Biochemist: The surface in question is a sheet face on holo-[acyl-carrier-protein] synthase from Clostridia, greasy in the middle and dotted with acidic residues, and a 65-residue minibinder covers it.
The target sequence is: MLIGADILDLERIKIIERKKSILCRLFTPLELESTVKLNYREKIITLGSMLAAKEAVAKALGTGFTDTIGTQDIQIIINENGERKIEFLNTAKSFADELGVTEAHLTIDTENKLVVALVALERGFFI
The starting binder is: QPLLKRYVVKLPGGGSFSYPEDVTPEALEALLRMLEELKKKTKDPEVIKRYDEYIEAVKEALKKL

Here is the predicted structure of the unmutated complex.
């Protein structure tokens, strides 16, 4: 079991959201597209939730963000029921496979102006 | 980075969590609740021990507020 967590100030997201170049560097096109229909408050919370989740994943992997595994390599999917899921892309997928990751759990809560993200990665390579 | 007043707690068995210097007790308590809920979903004593290690580290951070 690999565990990582991150607590993120939504005021940071308000600053990031005003700068399109930074926004496009931190989030995938699919993630940004998922925010198009949201009002401003919902957009800030969603972007903050996604970034906190990405940070928590990087901590669970033990790498943080590097030249090899960046924010674009960890994608947060919002499915039809509003549930948020982790997708490992590119080098992050290869690294998660090397670690034997078989399942990922993501829990996110917003507390006032803070987002709390917890990631737990199951490993099934025992034996 | 201009927002770098953040604390990172690394755990002896691996893994970490981080939070801003101005974190609230309520945010750390939310993290504790999330960890407790995940712990309830397993009966594996090694996994339970891992969750307990993280829970204790979050409790230590909470005490310092």
């Amino acid at each position: 079991m690999l565990i990582g967590a991150d607590i993120l100030d939504l005021e940071r997201i308000k600053i990031i959201e005003r700068k399109k170049s930074i926004l496009c560097r931190l989030f995938t096109p699919l993630e940004l597209e998922s925010t198009v229909k949201l009002n401003y408050r919902e957009k800030i919370i969603t972007l903050g939730s996604m970034l906190a989740a990405k940070e928590a994943v990087a901590k669970a992997l033990g790498t943080g963000f590097t030249d090899t595994i960046g924010t674009q390599d960890i994608q947060i999917i919002i499915n039809e029921n509003g549930e948020r899921k982790i997708e490992f892309l590119n080098t992050a997928k290869s690294f998660a496979d090397e670690l034997g990751v078989t399942e990922a759990h993501l829990t996110i809560d917003t507390e006032n102006k803070l987002v709390v993200a917890l990631v737990a990665l199951e490993r099934g390579f025992f034996i | 980075q201009p927002l770098l007043k953040r604390y990172v707690v690394k755990l002896p068995g691996g893994g970490s969590f981080s939070y801003p210097e101005d974190v609230t007790p309520e945010a750390l308590e939310a993290l504790l609740r999330m960890l407790e809920e995940l712990k309830k979903k397993t009966k594996d004593p090694e996994v339970i021990k891992r969750y307990d290690e993280y829970i204790e580290a979050v409790k230590e951070a909470l005490k310092k507020l």
What does the binder meet there?

Structural biologist: Mainly two stretches of target strand, Ile3 to Asp9 and Thr107 to Leu118, with Arg12 and Lys59 on nearby helices. The binder's Ser16 and Ser18 pair backbone to backbone with the target's Ala5 and Ile7, its Arg6 forms a salt bridge with the target's Asp6, and its first helix lays Leu31, Met34 and Leu35 over the greasy patch. All of this is computed: the structures and the binding effects are model estimates, and no experiment has tested them.

Biochemist: The first round combines Y19F on a binder strand, M34K on the first helix and Y54A on the second. How does it do?

Structural biologist: Predicted affinity falls sharply, so the starting design stays the working design. Phe19 still rests on the target's Ile7. Lys34 keeps Thr107 and Asp109 but loses Ile108, Val116 and Leu118, and Ala54 nearly loses Ile3. Less greasy contact probably hurts, though the round can't say which substitution matters most.

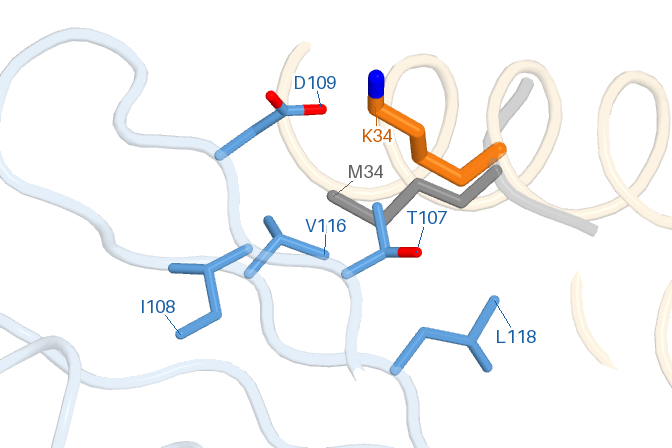
M34K on the binder, old side chain gray and new one orange, with the target's Thr107, Ile108, Asp109, Val116 and Leu118 in blue. These views use one predicted model apiece and draw its polar contacts as dashes; the text follows the consensus of the predictions, so the two can differ.

Biochemist: Next come L4G in a loop, S16A on a strand and R50N on the second helix, all together.

Structural biologist: This set is predicted to boost binding, and all three carry forward. Ala16 keeps the backbone pairing with the target's Ala5 and now also touches Lys59. Positions 4 and 50 have little contact before or after. Nearby, the binder's Pro2 reaches the target's Ile16, and Leu3 reaches Leu8 and Leu51. The gain belongs to the trio, since nothing separates them.

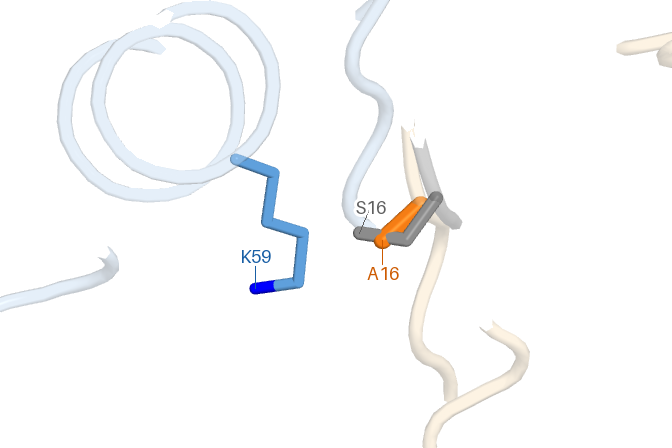
S16A on the binder, beside the target's Lys59.

Biochemist: A27Q is a single substitution on the first helix. What happens?

Structural biologist: It is predicted to be strongly deleterious, and Ala27 stays. In the working design, that small residue sits against the target's Ile7 and Leu114. With Gln27 the model no longer places the interface reliably. A longer, polar side chain probably suits this tight, greasy spot poorly.

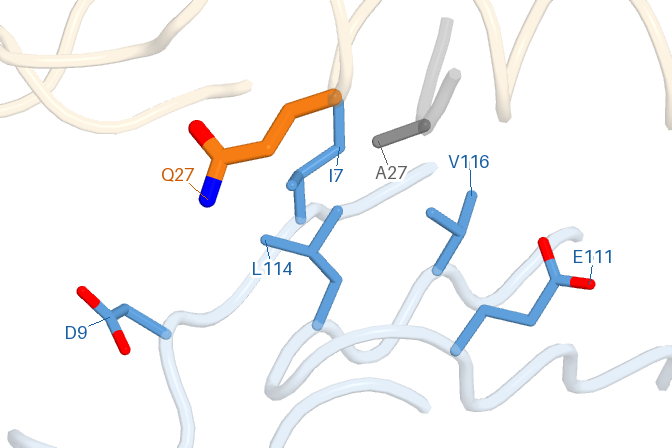
A27Q on the binder, near the target's Ile7, Asp9, Glu111, Leu114 and Val116.

Biochemist: And R6M, on the first strand?

Structural biologist: It underperforms the working design in silico by a wide margin and is dropped. Arg6 makes a salt bridge with the target's Asp6 and a hydrogen bond to the backbone of Ile7. Met6 only grazes both residues. An uncharged side chain can't answer Asp6, which likely accounts for much of the loss.

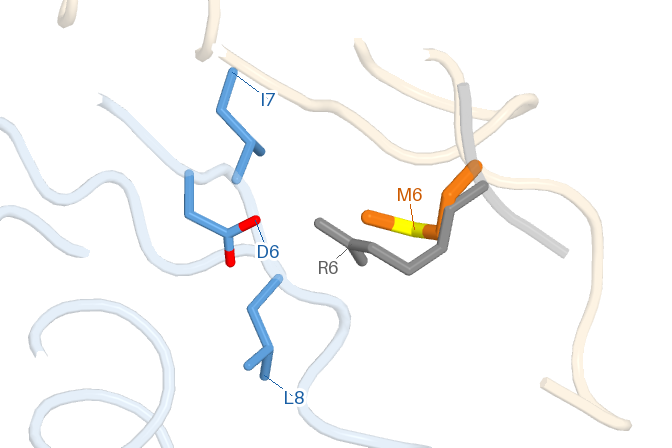
R6M on the binder, near the target's Asp6, Ile7 and Leu8.

Biochemist: D22N changes a loop residue close to the target's Asp9. Does it matter?

Structural biologist: Predicted affinity rises, and Asn22 joins the working design. Asp22 puts a negative charge near the target's negative Asp9, whereas Asn22 forms a hydrogen bond with it. Relief of that repulsion is the likely reason.

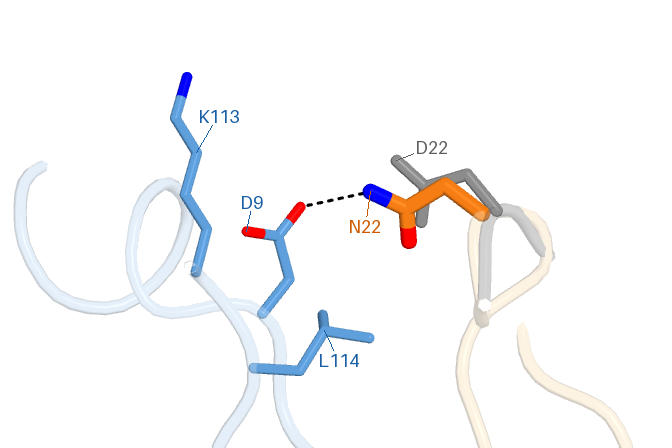
D22N on the binder, near the target's Asp9, Lys113 and Leu114.

Biochemist: On the first helix, L35Y swaps a leucine for a larger aromatic residue.

Structural biologist: Predicted affinity is lower, so Leu35 remains. Both side chains lie against the target's Leu118, but with Tyr35 the binder's Val47 loses its contact with the target's Met1. The bulkier, more polar residue may fit less well here.

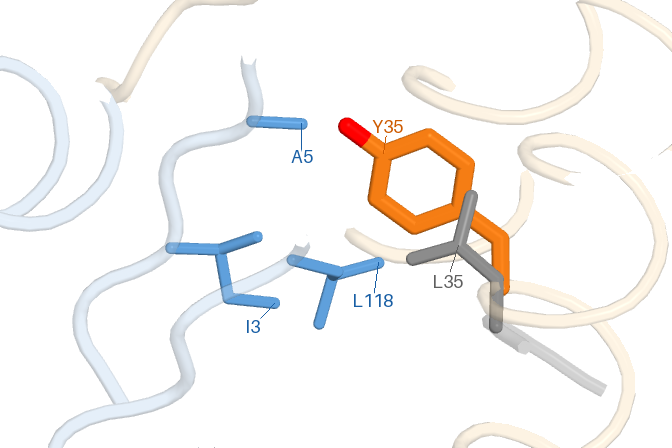
L35Y on the binder, near the target's Ile3, Ala5 and Leu118.

Biochemist: F17Y adds just a hydroxyl to a strand residue. What is the effect?

Structural biologist: Binding is predicted to diminish greatly, and Phe17 is kept. Yet Tyr17 touches the target's Ala5 just as Phe17 does, and the binder's Pro2 even gains a backbone hydrogen bond to Arg12. The listed contacts don't explain the drop.

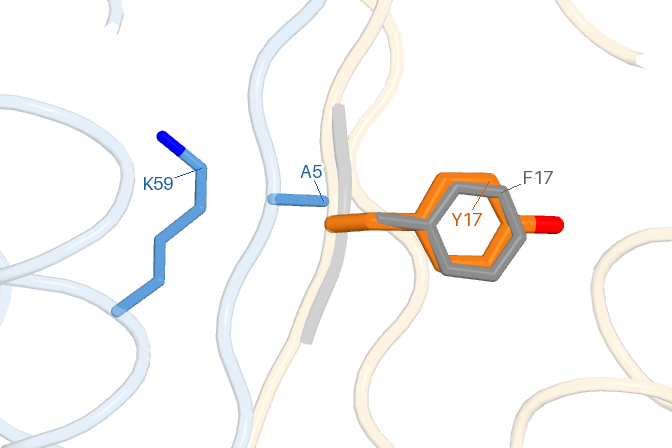
F17Y on the binder, near the target's Ala5 and Lys59.

Biochemist: L31F enlarges a greasy residue in the middle of the first helix.

Structural biologist: In silico it falls far short of the working design, which keeps Leu31. Both residues meet the target's Ala5, Val116 and Leu118, so contacts alone don't account for the result. Phe31's extra bulk could be a poor fit, but that is only a guess.

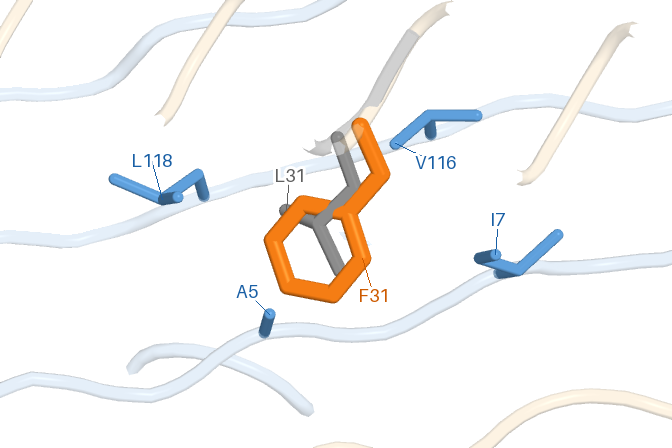
L31F on the binder, near the target's Ala5, Ile7, Val116 and Leu118.

Biochemist: V23Y in the loop and L35D on the first helix arrive as a pair.

Structural biologist: The pair is predicted to be badly deleterious, and neither is kept. Val23 normally covers the target's Ile7, and Leu35 covers Leu118; with both changed, the model finds no dependable placement. A charge at position 35, facing a greasy leucine, is a plausible problem, but the two effects can't be separated.

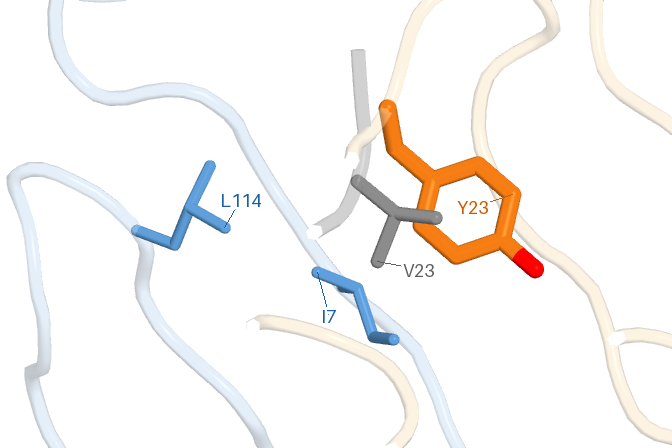
V23Y on the binder, near the target's Ile7 and Leu114.

Biochemist: V8T on the first strand comes with L38F on the first helix. How do they fare?

Structural biologist: They outperform the working design in silico, and both carry forward. Position 8 has no steady contact with the target either way. Leu38 touches only the target's Leu118, while Phe38 also spreads over His105, Leu106, Thr107 and Ala120. That broader greasy contact probably helps, though V8T is never tested apart from it. The binder's Ser18 also trades a hydrogen bond with Asp6 for contact with Lys59.

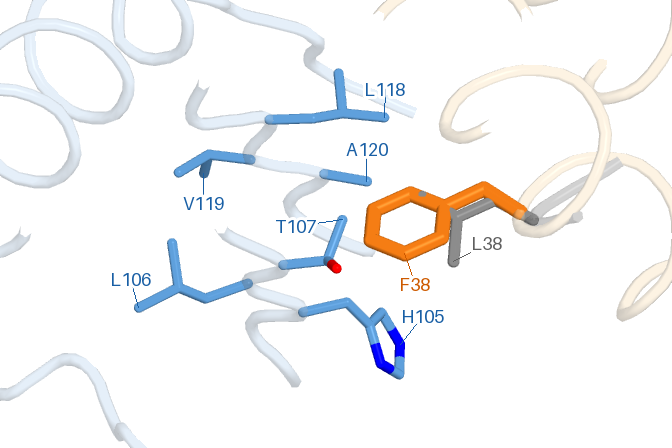
L38F on the binder, near the target's His105, Leu106, Thr107, Leu118, Val119 and Ala120.

Biochemist: M34N returns to position 34, this time alone and with a neutral polar residue.

Structural biologist: It is predicted to be neutral, so the working design keeps Met34. Asn34 gives up the contacts with the target's Ile108, Val116 and Leu118 but gains hydrogen bonds to Thr107 and Asp109. The new polar contacts may roughly offset the lost greasy ones.

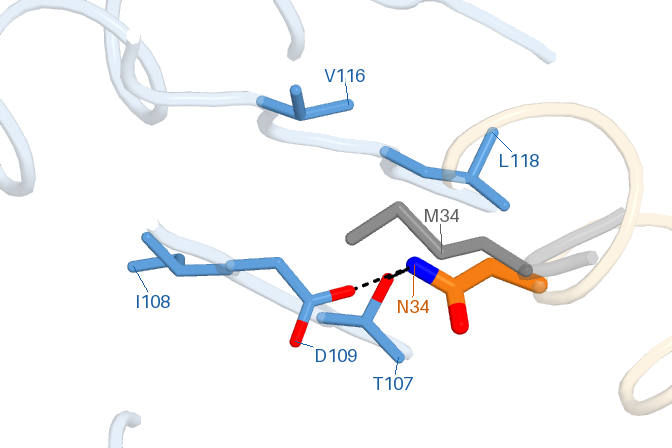
M34N on the binder, near the target's Thr107, Ile108, Asp109, Val116 and Leu118.

Biochemist: F17V, P20R and A27R now change two strand residues and one helix residue at once.

Structural biologist: Predicted affinity drops steeply, and all three are set aside. Phe17 lies against the target's Ala5, Pro20 against Ile7, and Ala27 against Ile7 and Leu114. None of these contacts can be trusted in the variant's model. Two added charges in a largely greasy area may be costly, but blame can't be divided.

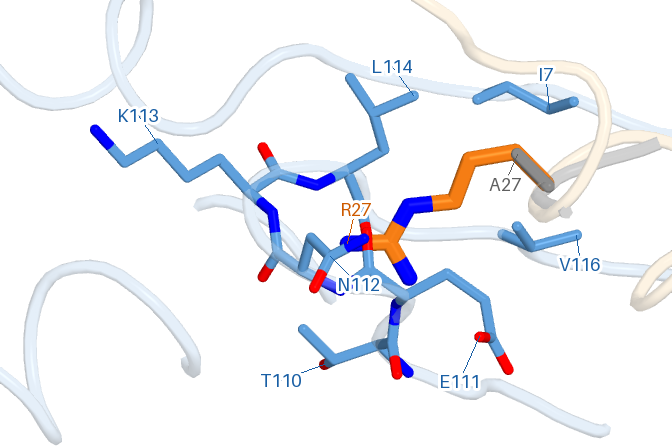
A27R, laid onto the earlier design's pose, near the target's Ile7, Thr110, Glu111, Asn112, Lys113, Leu114 and Val116.

Biochemist: A27R comes back, now with L31I on the same helix and Y51I on the second.

Structural biologist: This combination is also predicted to be much worse, and the working design stands. Arg27 looks busy: it forms a salt bridge with the target's Asp109, a hydrogen bond to the backbone of Leu114, and contacts with Ile7, Asn112 and Val116. Elsewhere, Ile31 loses Leu118 and Ile51 hardly reaches Ile3. Those losses may outweigh the new contacts, but the shares are unknown.

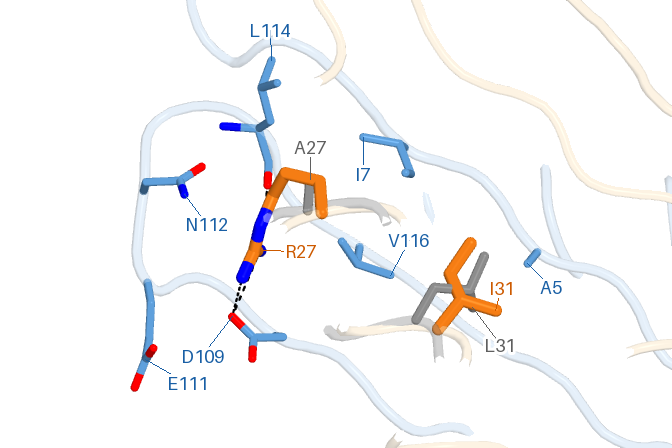
A27R and L31I on the binder, near the target's Ala5, Ile7, Asp109, Glu111, Asn112, Leu114 and Val116.

Biochemist: What about Y19T on the strand with T24V in the loop?

Structural biologist: Together they are predicted to diminish binding heavily, so both original residues stay. Tyr19 covers the target's Ile7 and Thr24 touches Leu114, but the variant has no reliable modeled interface. Losing the large aromatic ring at position 19 may matter, although T24V could contribute.

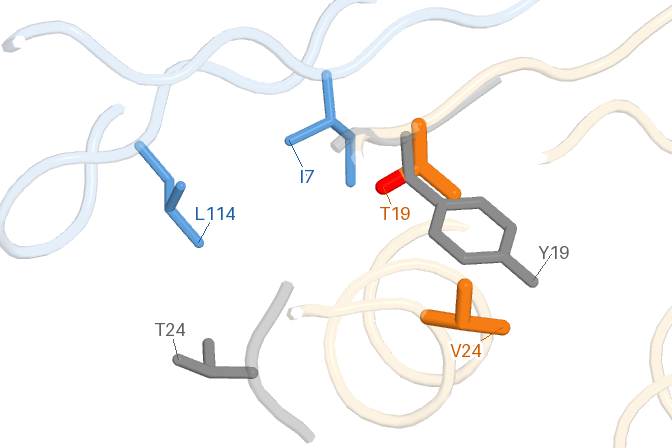
Y19T and T24V on the binder, near the target's Ile7 and Leu114.

Biochemist: R6A, A16E and M34E touch both strands and the first helix.

Structural biologist: The trio trails the working design by a large predicted margin and is rejected. Ala6 loses the salt bridge with the target's Asp6. Glu16 keeps its backbone pairing with Ala5 and its contact with Lys59, while Glu34 sits near the like-charged Asp109. Removing a positive charge and adding negative ones probably suits this acidic surface badly, though the substitutions aren't separated.

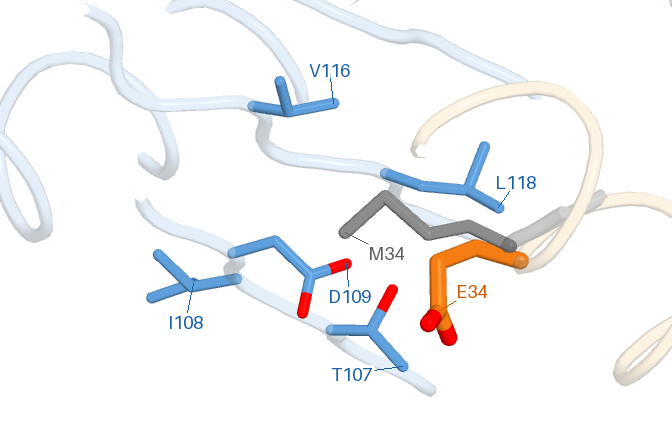
M34E on the binder, near the target's Thr107, Ile108, Asp109, Val116 and Leu118.

Biochemist: F17Y is tried again, with F38W on the first helix.

Structural biologist: Predicted affinity falls, and the working design keeps both phenylalanines. Tyr17 still touches the target's Ala5, and Trp38 holds all of Phe38's contacts while adding Val119. The contacts don't explain the loss. F17Y also does poorly alone in the predictions, so this says little about Trp38 itself.

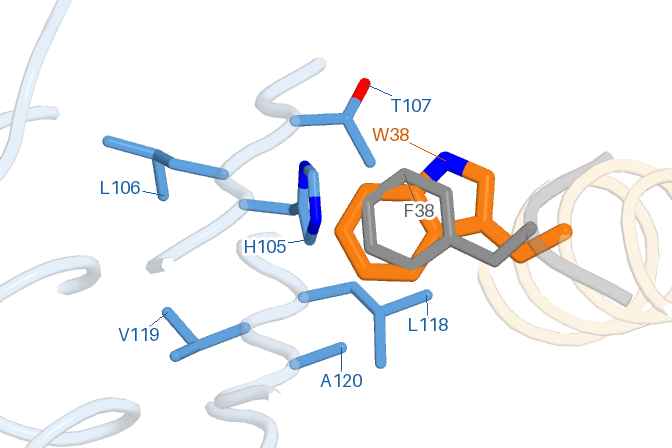
F38W on the binder, near the target's His105, Leu106, Thr107, Leu118, Val119 and Ala120.

Biochemist: L3D in the N-terminal loop joins A27W and F38Y on the first helix.

Structural biologist: The set is predicted to be strongly deleterious, and none is adopted. Asp3 gains a salt bridge with the target's Arg12 but gives up Leu8 and Leu51. Trp27 spreads over more residues, and Tyr38 hydrogen-bonds to Thr107 while losing Leu106. New contacts clearly don't guarantee a better prediction; bulk at position 27 may be one cost among several.

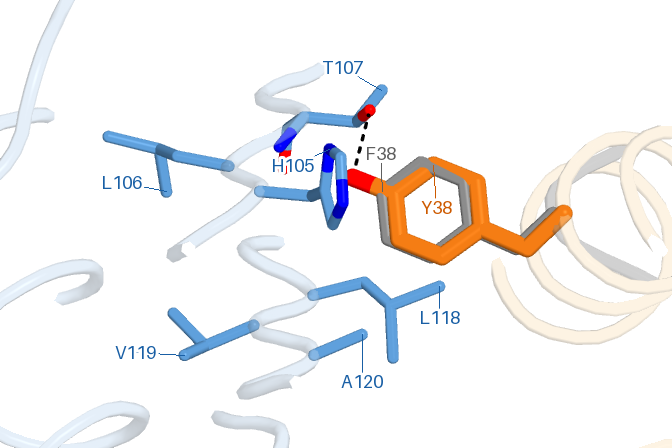
F38Y on the binder, near the target's His105, Leu106, Thr107, Leu118, Val119 and Ala120.

Biochemist: N50I puts a greasy residue on the second helix.

Structural biologist: Predicted affinity is essentially unchanged, so Asn50 stays. Asn50 only brushes the target's Met1 and Ile3, while Ile50 settles against Ile3. That contact seems too minor to shift the prediction.

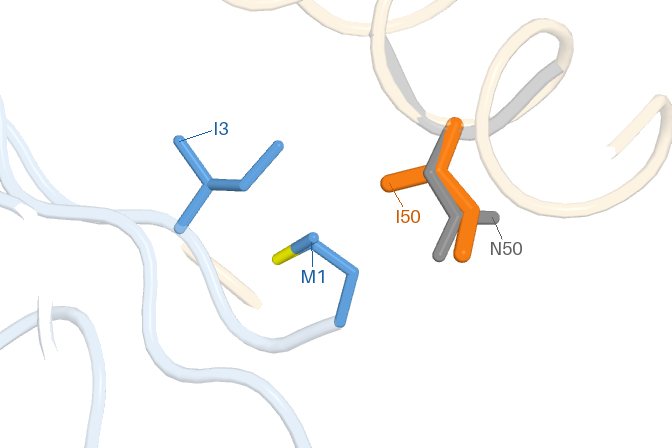
N50I on the binder, near the target's Met1 and Ile3.

Biochemist: F17Y, L31M and L35V change three greasy positions together. What is the verdict?

Structural biologist: They underperform severely in silico, and the working design is unchanged. Tyr17 keeps the target's Ala5 and Val35 keeps Leu118, while Met31 swaps Leu118 for Ile7. F17Y is already predicted to be costly alone, so the other two can't be judged here.

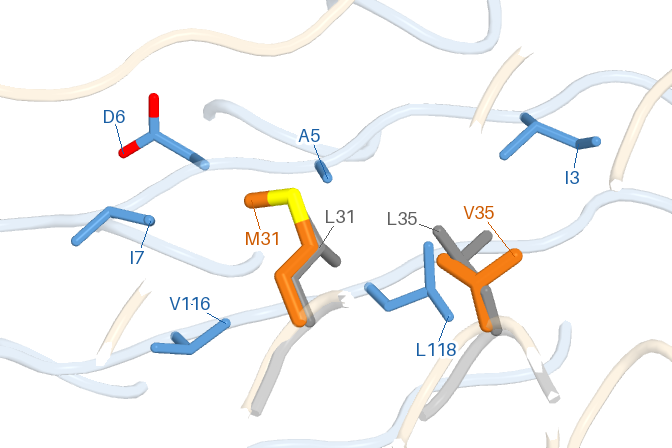
L31M and L35V on the binder, near the target's Ile3, Ala5, Asp6, Ile7, Val116 and Leu118.

Biochemist: Which design comes out on top, then?

Structural biologist: The working design from the V8T and L38F round, which also carries L4G, S16A, R50N and D22N. Its predicted affinity is far higher than the starting design's.
The final binder is: QPLGKRYTVKLPGGGAFSYPENVTPEALEALLRMLEEFKKKTKDPEVIKNYDEYIEAVKEALKKL

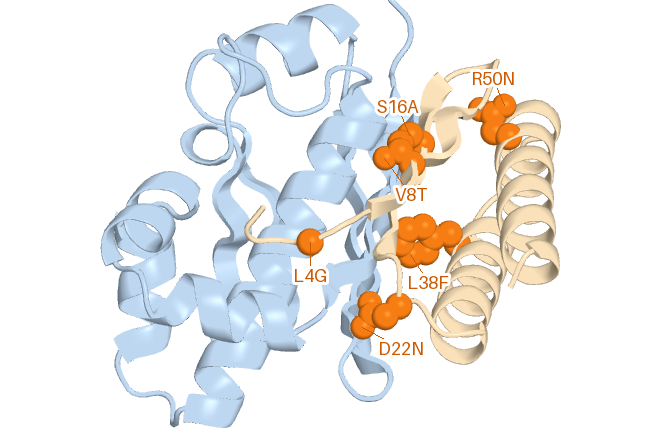
The whole final complex, target pale blue and binder pale orange, with the side chains that differ from the start as orange spheres.

Biochemist: So what does this target want from a binder?

Structural biologist: The predictions favor a strand that pairs with the target's Ala5 and Ile7 through positions 16 and 18, and a positive Arg6 facing Asp6. They favor Phe17 over tyrosine, and a neutral Asn22 over a negative residue beside Asp9. On the first helix, they favor leucine at 31 and 35 over the larger aromatics tried alone, and a small Ala27: glutamine fares badly there alone, and arginine and tryptophan do so in combinations. Phe38 looks good for its broad greasy contact, but its predicted gain comes with V8T. Position 34 accepts methionine or asparagine about equally, while lysine and glutamate appear only in losing sets. Position 50 looks tolerant. Tyr19, Tyr51 and Tyr54 cover Ile7 and Ile3, and are best kept until tested singly. What to avoid, as far as the predictions go, is losing the charge at position 6, crowding position 27, or taking added contacts alone as a sign of higher predicted affinity.